# Antibody swaps against a galactitol-specific IIB component

Our target is the galactitol-specific IIB component of a phosphotransferase system from Eubacteriales.

Target sequence: MLFKKKNKEDHQEKTRRGEGKTVRVLSVCGSGTVSSTMIAVKMQERFEELGYNFEAMEVNPGGVKTALMSGNYDFIAYTSPVEEEVDIPMINAVNFMTGFAEEEFMEEALKVLEELGK

Starting antibody Fv, with each chain numbered sequentially: VH: QVQLVQSGAEVKKPGASVKVSCKASGYSFADSYMNWVRQATGQGLEWMGGMVIGFDTAGYAQKFQGRVTMTTNTAISTAYMELSSLRSEDTAVYYCVREGVTPVSKKPYRLFAPWGQGTLVTVSS VL: QSVLTQPPSASGTPGQRVTISCSGSSSNTGLRSFSWYQQLPGTAPKLLIYSNKYRPSGVPDRFSGSKSGTSASLAIGGLQSEDEADYYCAARDSSQGNGRVFGGGTRLTVL

The two are predicted to dock like this:
């Protein structure tokens, strides 16, 4: 069954994990030493490769509560400590940003998304 | 205008070390990654490693692990690559390359541009 | 041996369309974000294509890139004499700690 569809669409892969789904991330970064845009674009690259639409909001630690009150997010990705208790998963993004543990970050994020039906 | 200007050519003996500098201008140095790529004469391009400037953290290709050190001086927007225990096969042009993001007015993607002009390092007895 | 295989040479005449292949092993599913570089004689490489298919500002639309699985292709339409250069593909490779790998390069001759 699946092989017949592949043959008709030579270069087209099977339905990717994220097709028709959106990942929304609250990115919490400090100021001055790390490009919050670079972290967001790295996440965008990884999640879009899996077929997701990707959206991120970037805040400093002081902006976390306000962002959570005004938007819905699947998880928080942080490189700076978040002191507040929050009701959504938080994933440490320091090693994602530096490249040492990009795959570990992605594995953790995908477990969270699976629990959300995404 | 974004520019990367590298230090001049060097001639070294086997066993010595070389340190190549790369001065950046025209962008926020701390908000980008810096990579180093080399090219032996008449050969292809070889990635050596890269550095997350804002975290002062480097990752090296396995081939160079233990011989290469990448550092920065952010006060003067300069990146450095030092290669030790030089051998004749280290004779190459060494490039610094900025890893940045596309302009805000477009969907952001990472890209390898610009490249420095290159630094020839010749290792001979 | 290169993770990404390119033909060592290619040729065309002015006005032709030329393609250059960049083949990774079908088992290396960690290859992503293909890019292409032009290197004119005696100069540093110049970015032509990033993220599989996008052109940076200043690169003519006669240069195009595509990806299929673990392989990529660069097409140069309306070939011009100044296109005579070496062309390199590159990709990120998660099996290499998310470092970059380059193809061996293709020398394009414009006849």
């Amino acid at each position: 069954m699946l092989f017949k569809k592949k043959n008709k669409e030579d270069h087209q892969e099977k339905t990717r994990r994220g097709e028709g789904k959106t990942v929304r991330v609250l990115s919490v970064c400090g100021s001055g030493t790390v490009s919050s845009t670079m972290i967001a674009v790295k996440m965008q690259e990884r999640f879009e490769e899996l077929g997701y639409n990707f959206e991120a909001m970037e805040v400093n630690p002081g902006g976390v509560k306000t962002a959570l009150m005004s938007g819905n997010y699947d998880f928080i990705a942080y490189t700076s400590p978040v002191e507040e208790e929050v009701d959504i998963p938080m994933i440490n993004a320091v090693n994602f940003m530096t490249g040492f543990a990009e795959e570990e970050f992605m594995e953790e994020a995908l477990k969270v998304l699976e629990e959300l039906g995404k | 205008q974004v520019q990367l200007v590298q230090s001049g050519a060097e001639v070294k003996k086997p066993g010595a070390s070389v340190k190549v500098s790369c001065k950046a201008s025209g962008y926020s140095f701390a908000d980008s990654y810096m990579n180093w790529v080399r090219q032996a004469t008449g050969q292809g391009l070889e990635w050596m490693g890269g550095m997350v400037i804002g975290f002062d953290t480097a990752g090296y290709a396995q081939k160079f692990q233990g011989r290469v050190t990448m550092t920065t001086n952010t006060a003067i927007s300069t990146a450095y690559m030092e290669l030790s225990s030089l051998r004749s096969e280290d004779t190459a042009v060494y490039y610094c390359v900025r890893e940045g993001v596309t302009p805000v007015s477009k969907k952001p993607y990472r890209l390898f541009a610009p490249w420095g002009q290159g630094t020839l390092v010749t290792v001979s007895s | 041996q290169s993770v990404l295989t390119q033909p060592p040479s290619a040729s065309g005449t002015p006005g032709q369309r030329v393609t250059i292949s960049c083949s990774g092993s079908s088992s290396n599913t960690g290859l992503r974000s293909f890019s292409w570089y032009q290197q004119l004689p005696g100069t540093a490489p110049k970015l032509l294509i990033y993220s599989n298919k996008y052109r940076p500002s200043g690169v003519p639309d006669r240069f195009s890139g595509s990806k299929s699985g673990t392989s990529a292709s660069l097409a140069i339409g309306g070939l011009q004499s100044e296109d005579e250069a070496d062309y390199y593909c590159a990709a990120r490779d998660s099996s290499q700690g998310n470092g970059r790998v380059f193809g061996g390069g293709t020398r394009l001759t414009v006849l």

Every structure and outcome you will see is computed, with each swap's effect inferred from a predicted complex rather than measured.

## VH A30S/P108W

What VH A30S/P108W produces, in the prediction, is essentially unaltered binding. VH Ala30 only grazes the target's Thr33, and serine makes no lasting contact. In CDR-H3, VH Pro108 rests on the target's Val41 and hydrogen-bonds through its backbone to Gln44. Tryptophan keeps these contacts and also reaches Thr37, so there seems to be room for a large ring, with no evident reward. The starting design remains the current lead.

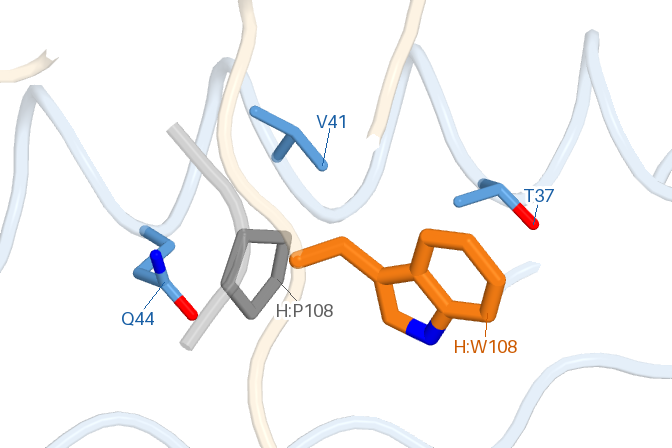
VH P108W beside target Thr37, Val41 and Gln44, with the old side chain gray, the new one orange and target residues blue. These views use one predicted model apiece and draw its polar contacts as dashes; a bond that most other predictions lack is treated as absent in the text.

## VH D31T/V52K

After VH D31T/V52K, the binder shows a large predicted loss in affinity. In the current lead, VH Asp31 lies against the target's Ser35, and VH Val52 against Met97 and Thr98. The variant cannot be placed reliably, so we have no new contacts to read. Burying a charged lysine beside methionine could be costly, but so could losing the aspartate. We keep neither swap.

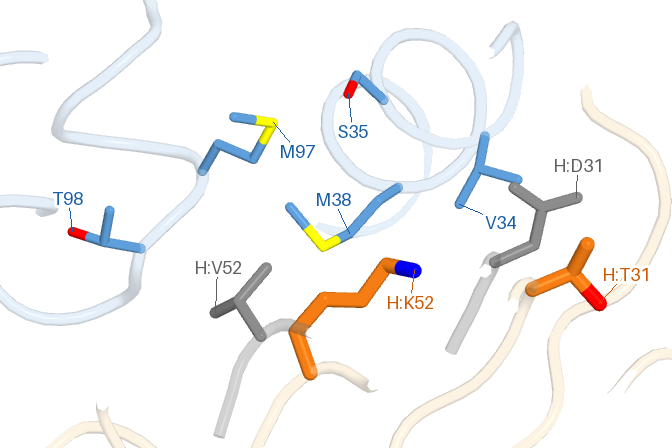
VH V52K and D31T with target Val34, Ser35, Met38, Met97 and Thr98.

## VH Y33F / VL Q96L

The VH Y33F / VL Q96L variant is predicted to bind more strongly than the current lead. VH Tyr33, in CDR-H1, sits against the target's Met38 and hydrogen-bonds to the backbone of Met97. Phenylalanine gives up that bond and nestles against both methionines, whose greasy, flexible side chains suit a nonpolar ring.

VL position 96 has no consistent contact before or after. Nearby, though, VL Asn98 leaves the target's Glu102 and Glu103 for Lys42, and VL Ser94 takes up Glu103. We cannot divide the credit, and both swaps go forward.

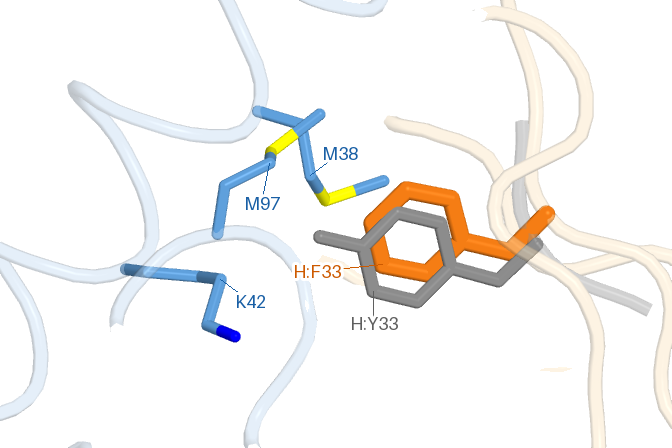
VH Y33F with target Met38, Lys42 and Met97.

## VH D31T/G100A / VL G97R

VH D31T/G100A / VL G97R is expected to weaken binding greatly. VH Asp31 now hydrogen-bonds to the target's Thr33 and touches Val34. VH Gly100 just brushes the target's Met38, and VL Gly97 its Gly99 and Glu102. Again, no dependable pose emerges. Replacing glycines can crowd a loop or restrict its backbone, but notice that D31T has also turned up in a second collapse. The current lead stands.

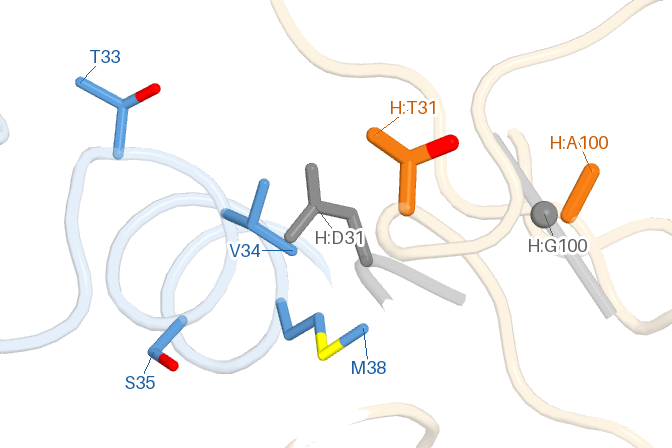
VH D31T and G100A with target Thr33, Val34, Ser35 and Met38.

## VL S33L

With VL S33L, we get much the same predicted binding. This CDR-L1 serine scarcely reaches the target's Glu45. Leucine does lean on it, while VL Ser94 loses its hydrogen bond to Glu103. A hydrocarbon side chain presumably has little to offer a carboxylate, and we stay with serine.

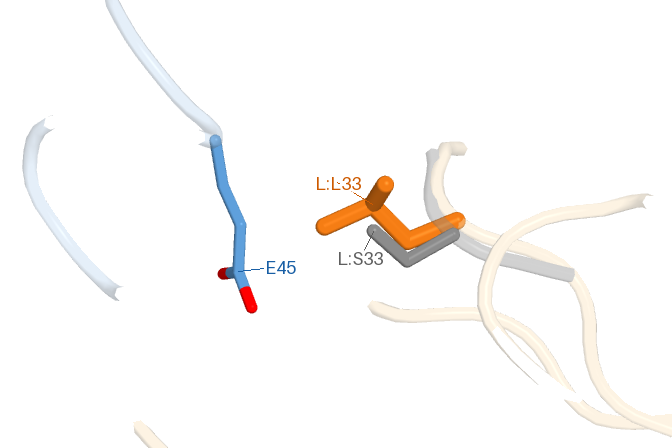
VL S33L beside target Glu45.

## VH D31N/F33Y/R110K

After VH D31N/F33Y/R110K, modelled affinity falls far below the current lead's. No trustworthy pose remains, so consider what we have disturbed. VH Asp31 loses its charge, and VH Phe33 regains a hydroxyl. VH Arg110 had stretched across the target's Met38, Val41 and Lys42, forming a salt bridge with Glu45. Lysine keeps the charge but lacks arginine's broad, flat tip. Since the starting design accommodated tyrosine, I suspect the other swaps more, though nothing separates them. All are dropped.

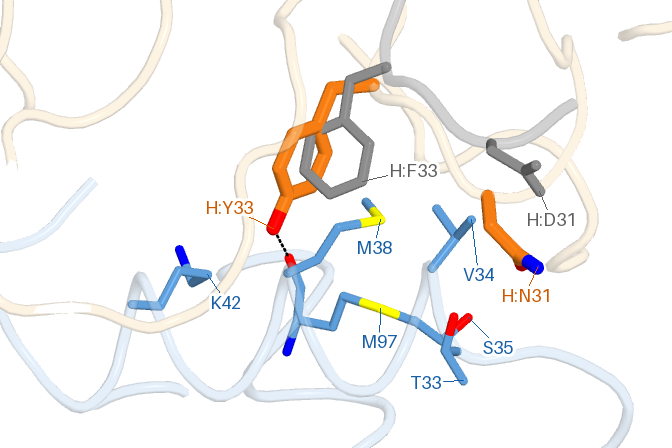
VH D31N and F33Y with target Thr33, Val34, Ser35, Met38, Lys42 and Met97.

## VH P103R

The VH P103R variant comes out as the stronger binder in the prediction. VH Pro103, in CDR-H3, makes no sustained contact. Arginine reaches out to a salt bridge with the target's Glu58, while VH Phe55 slips off Met97. This swap stands alone, so it earns the credit. The charge pairing is a likely reason, though removing proline may also free the loop. This becomes the current lead.

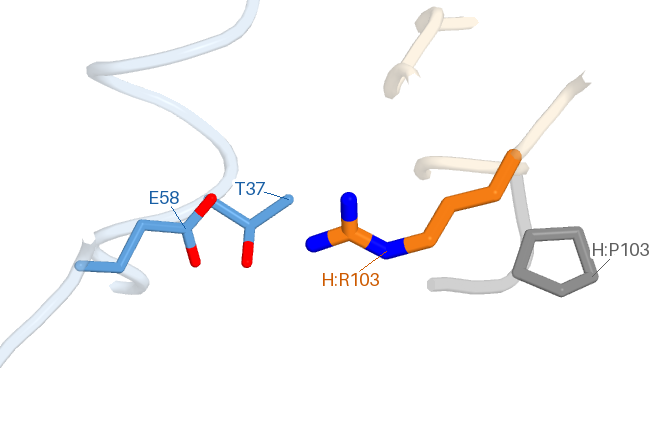
VH P103R with target Thr37 and Glu58, the old binder laid onto the new pose.

## VH E99D

VH E99D is expected to leave binding about as it is. Glutamate and the shorter aspartate both only skim the target's Met38. Meanwhile, the target's Glu45 trades its salt bridge with VH Arg110 for one with VL Arg32, perhaps an even exchange. We keep glutamate.

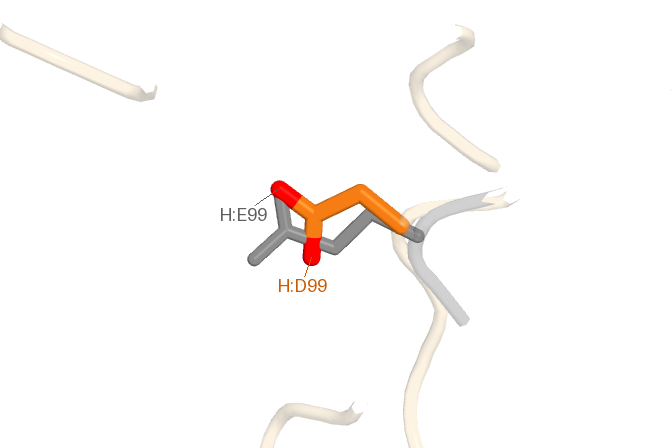
VH E99D, with no target residue near enough to draw.

## VH P108N / VL N98D

What VH P108N / VL N98D produces is much weaker predicted binding. At VH 108, asparagine retains the target's Val41 and the backbone bond to Gln44, but loses Thr37, which proline touches in the current lead. In CDR-L3, VL Asn98 hydrogen-bonds to the target's Lys42 and the backbone of Met97 and Thr98. Aspartate gains a salt bridge to Lys42, but gives up those backbone bonds and brings negative charge close to Glu102.

The pose shifts, breaking salt bridges from VL Arg32 to Glu102 and VL Lys67 to Glu49. A neutral amide, able to donate as well as accept hydrogen bonds, plausibly fits VL 98 better, although either swap could be responsible. Neither is kept.

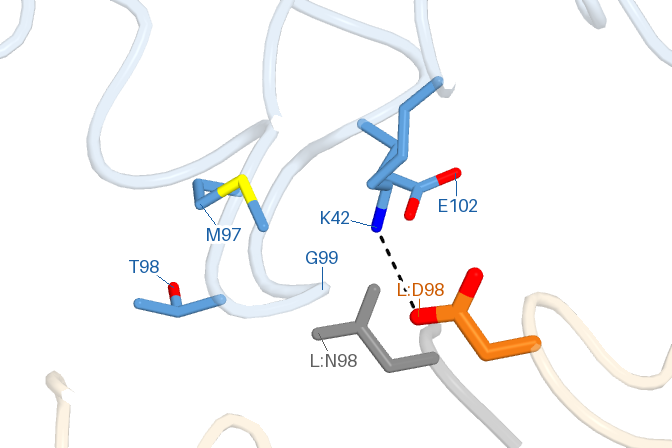
VL N98D with target Lys42, Met97, Thr98, Gly99 and Glu102.

## VH E99L/Y109F / VL L96E

After VH E99L/Y109F / VL L96E, predicted affinity is on a par with the current lead's. VH Leu99 settles against the target's Met38, which glutamate hardly reached. VH 109 stays marginal, near the target's Val41, and VL 96 stays out of contact. VH Asp31 gains hydrogen bonds to the backbone of Thr33 and Val34, while the same VL salt bridges break as in the previous variant. Gains and losses may cancel, and the current lead holds.

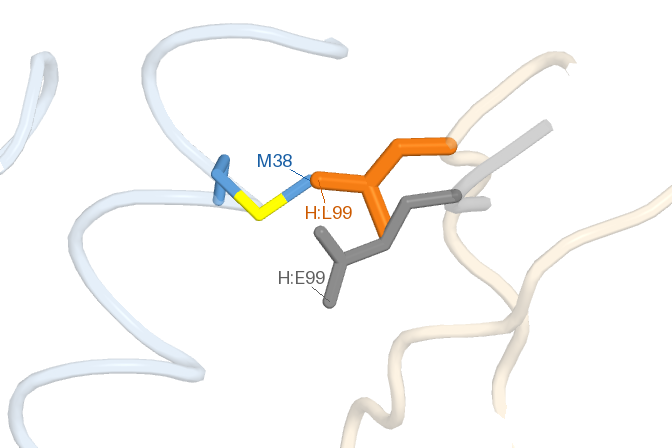
VH E99L beside target Met38.

## VH G54I / VL T29I/S33Q

The VH G54I / VL T29I/S33Q variant is, by prediction, a far weaker binder. Yet its local contacts look attractive. VH Ile54 covers the target's Thr33 and Val34, where glycine made only glancing contact with Thr33. VL Gln33 adds a backbone hydrogen bond to Glu49, and VL 29 stays off the target. Elsewhere, those VL salt bridges go again, as does the bond from VL Asn98 to Lys42. We cannot assign blame from this variant, and we set it aside.

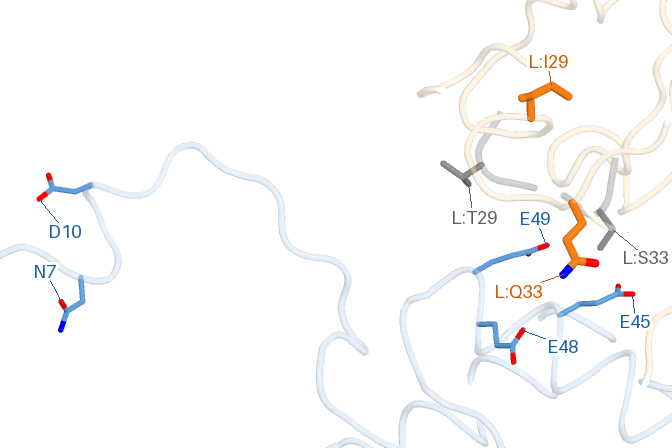
VL S33Q and T29I with target Asn7, Asp10, Glu45, Glu48 and Glu49.

## VH V52H

VH V52H is expected to make little difference to binding. Like valine, this CDR-H2 histidine lies against the target's Met97. It adds a hydrogen bond to Ser35, and VH Asp31 gains bonds to Val34 and Ser35. So a larger, polar residue can fit here, though its bonds may merely repay the cost of shedding water. Valine stays.

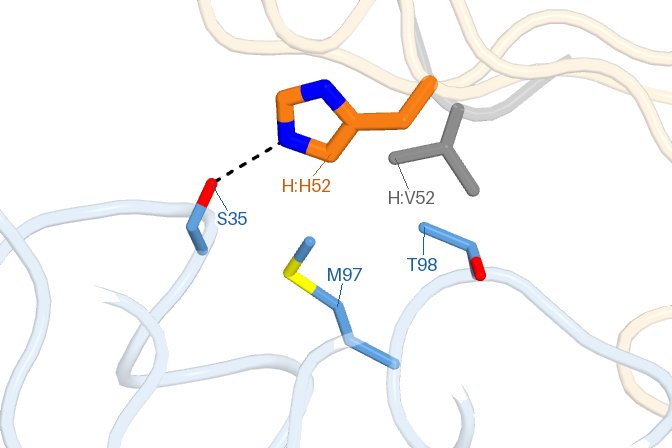
VH V52H with target Ser35, Met97 and Thr98.

## VL T29I

VL T29I by itself produces far weaker modelled binding. Neither threonine nor isoleucine engages the target, so direct contacts cannot explain this. The pose moves: VL Arg32 leaves the target's Arg46 and Glu102 for Glu49, and VL Lys67 loses its bridge to Glu49. My inference is that threonine helps shape CDR-L1. This swap could also account for the earlier loss alongside G54I and S33Q. We retain threonine.

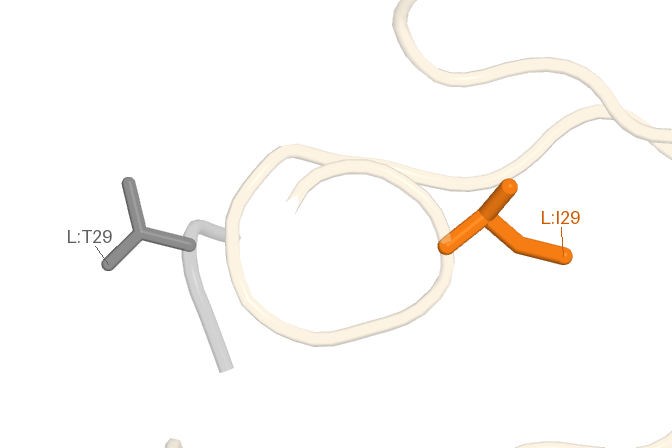
VL T29I, the old binder laid onto the new pose, with no target residue near enough to draw.

## VH V101I/K106R / VL G97F

After VH V101I/K106R / VL G97F, the binder shows a predicted gain in affinity over the current lead. VH Ile101 keeps valine's contacts with the target's Thr37 and Met38, and VH 106 remains out of contact. The visible change is VL Phe97, which lies against the target's Gly99 and Phe100, where glycine offered almost nothing. Aromatic packing is an appealing explanation, but the swaps arrive together. VL Arg32 again trades Glu102 for Glu49, and VL Lys67 loses its bridge, so those losses alone need not spell trouble. All three swaps go forward.

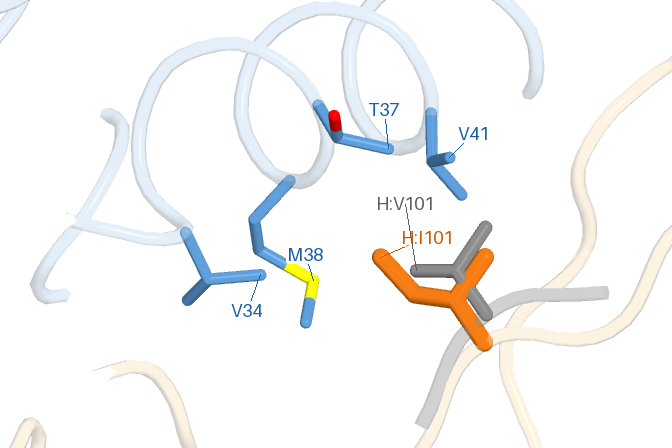
VH V101I with target Val34, Thr37, Met38 and Val41.

## What this target wants from a binder

That variant is our overall best, predicted to bind far better than the start. It carries VH Y33F/V101I/P103R/K106R and VL Q96L/G97F.

Final sequence: VH: QVQLVQSGAEVKKPGASVKVSCKASGYSFADSFMNWVRQATGQGLEWMGGMVIGFDTAGYAQKFQGRVTMTTNTAISTAYMELSSLRSEDTAVYYCVREGITRVSRKPYRLFAPWGQGTLVTVSS VL: QSVLTQPPSASGTPGQRVTISCSGSSSNTGLRSFSWYQQLPGTAPKLLIYSNKYRPSGVPDRFSGSKSGTSASLAIGGLQSEDEADYYCAARDSSLFNGRVFGGGTRLTVL

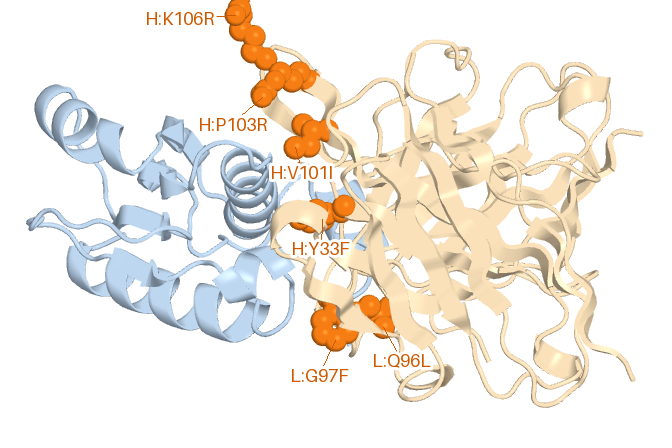
The whole final complex, with the target pale blue, the binder pale orange and side chains that differ from the start as orange spheres.

The predictions favor a largely nonpolar center. VH Phe33, Ile101 and Pro108 cover the target's Thr37, Met38 and Val41. VH Val52, Phe55 and Thr57, with VL Phe97, cover Val94 and the stretch from Met97 to Phe100.

Around that center, they favor positive side chains facing the target's glutamates: VH Arg110 at Glu45, VH Lys107 at Glu48, VL Arg32 at Glu49 and VL Arg92 at Glu102. Arginine also helps at VH 103, although its bridge to Glu58 is not among the final model's confident contacts. At VL 98, a neutral amide serves both the target's Lys42 and its backbone.

The predictions argue against isoleucine at VL 29 and, less firmly, against replacing VH Asp31, since every such variant lost its pose but also carried other swaps. The same tentative caution covers lysine at VH 52 or 110 and aspartate at VL 98. And they give no reason to chase contacts for their own sake, because added packing or hydrogen bonds often leave predicted binding where it was.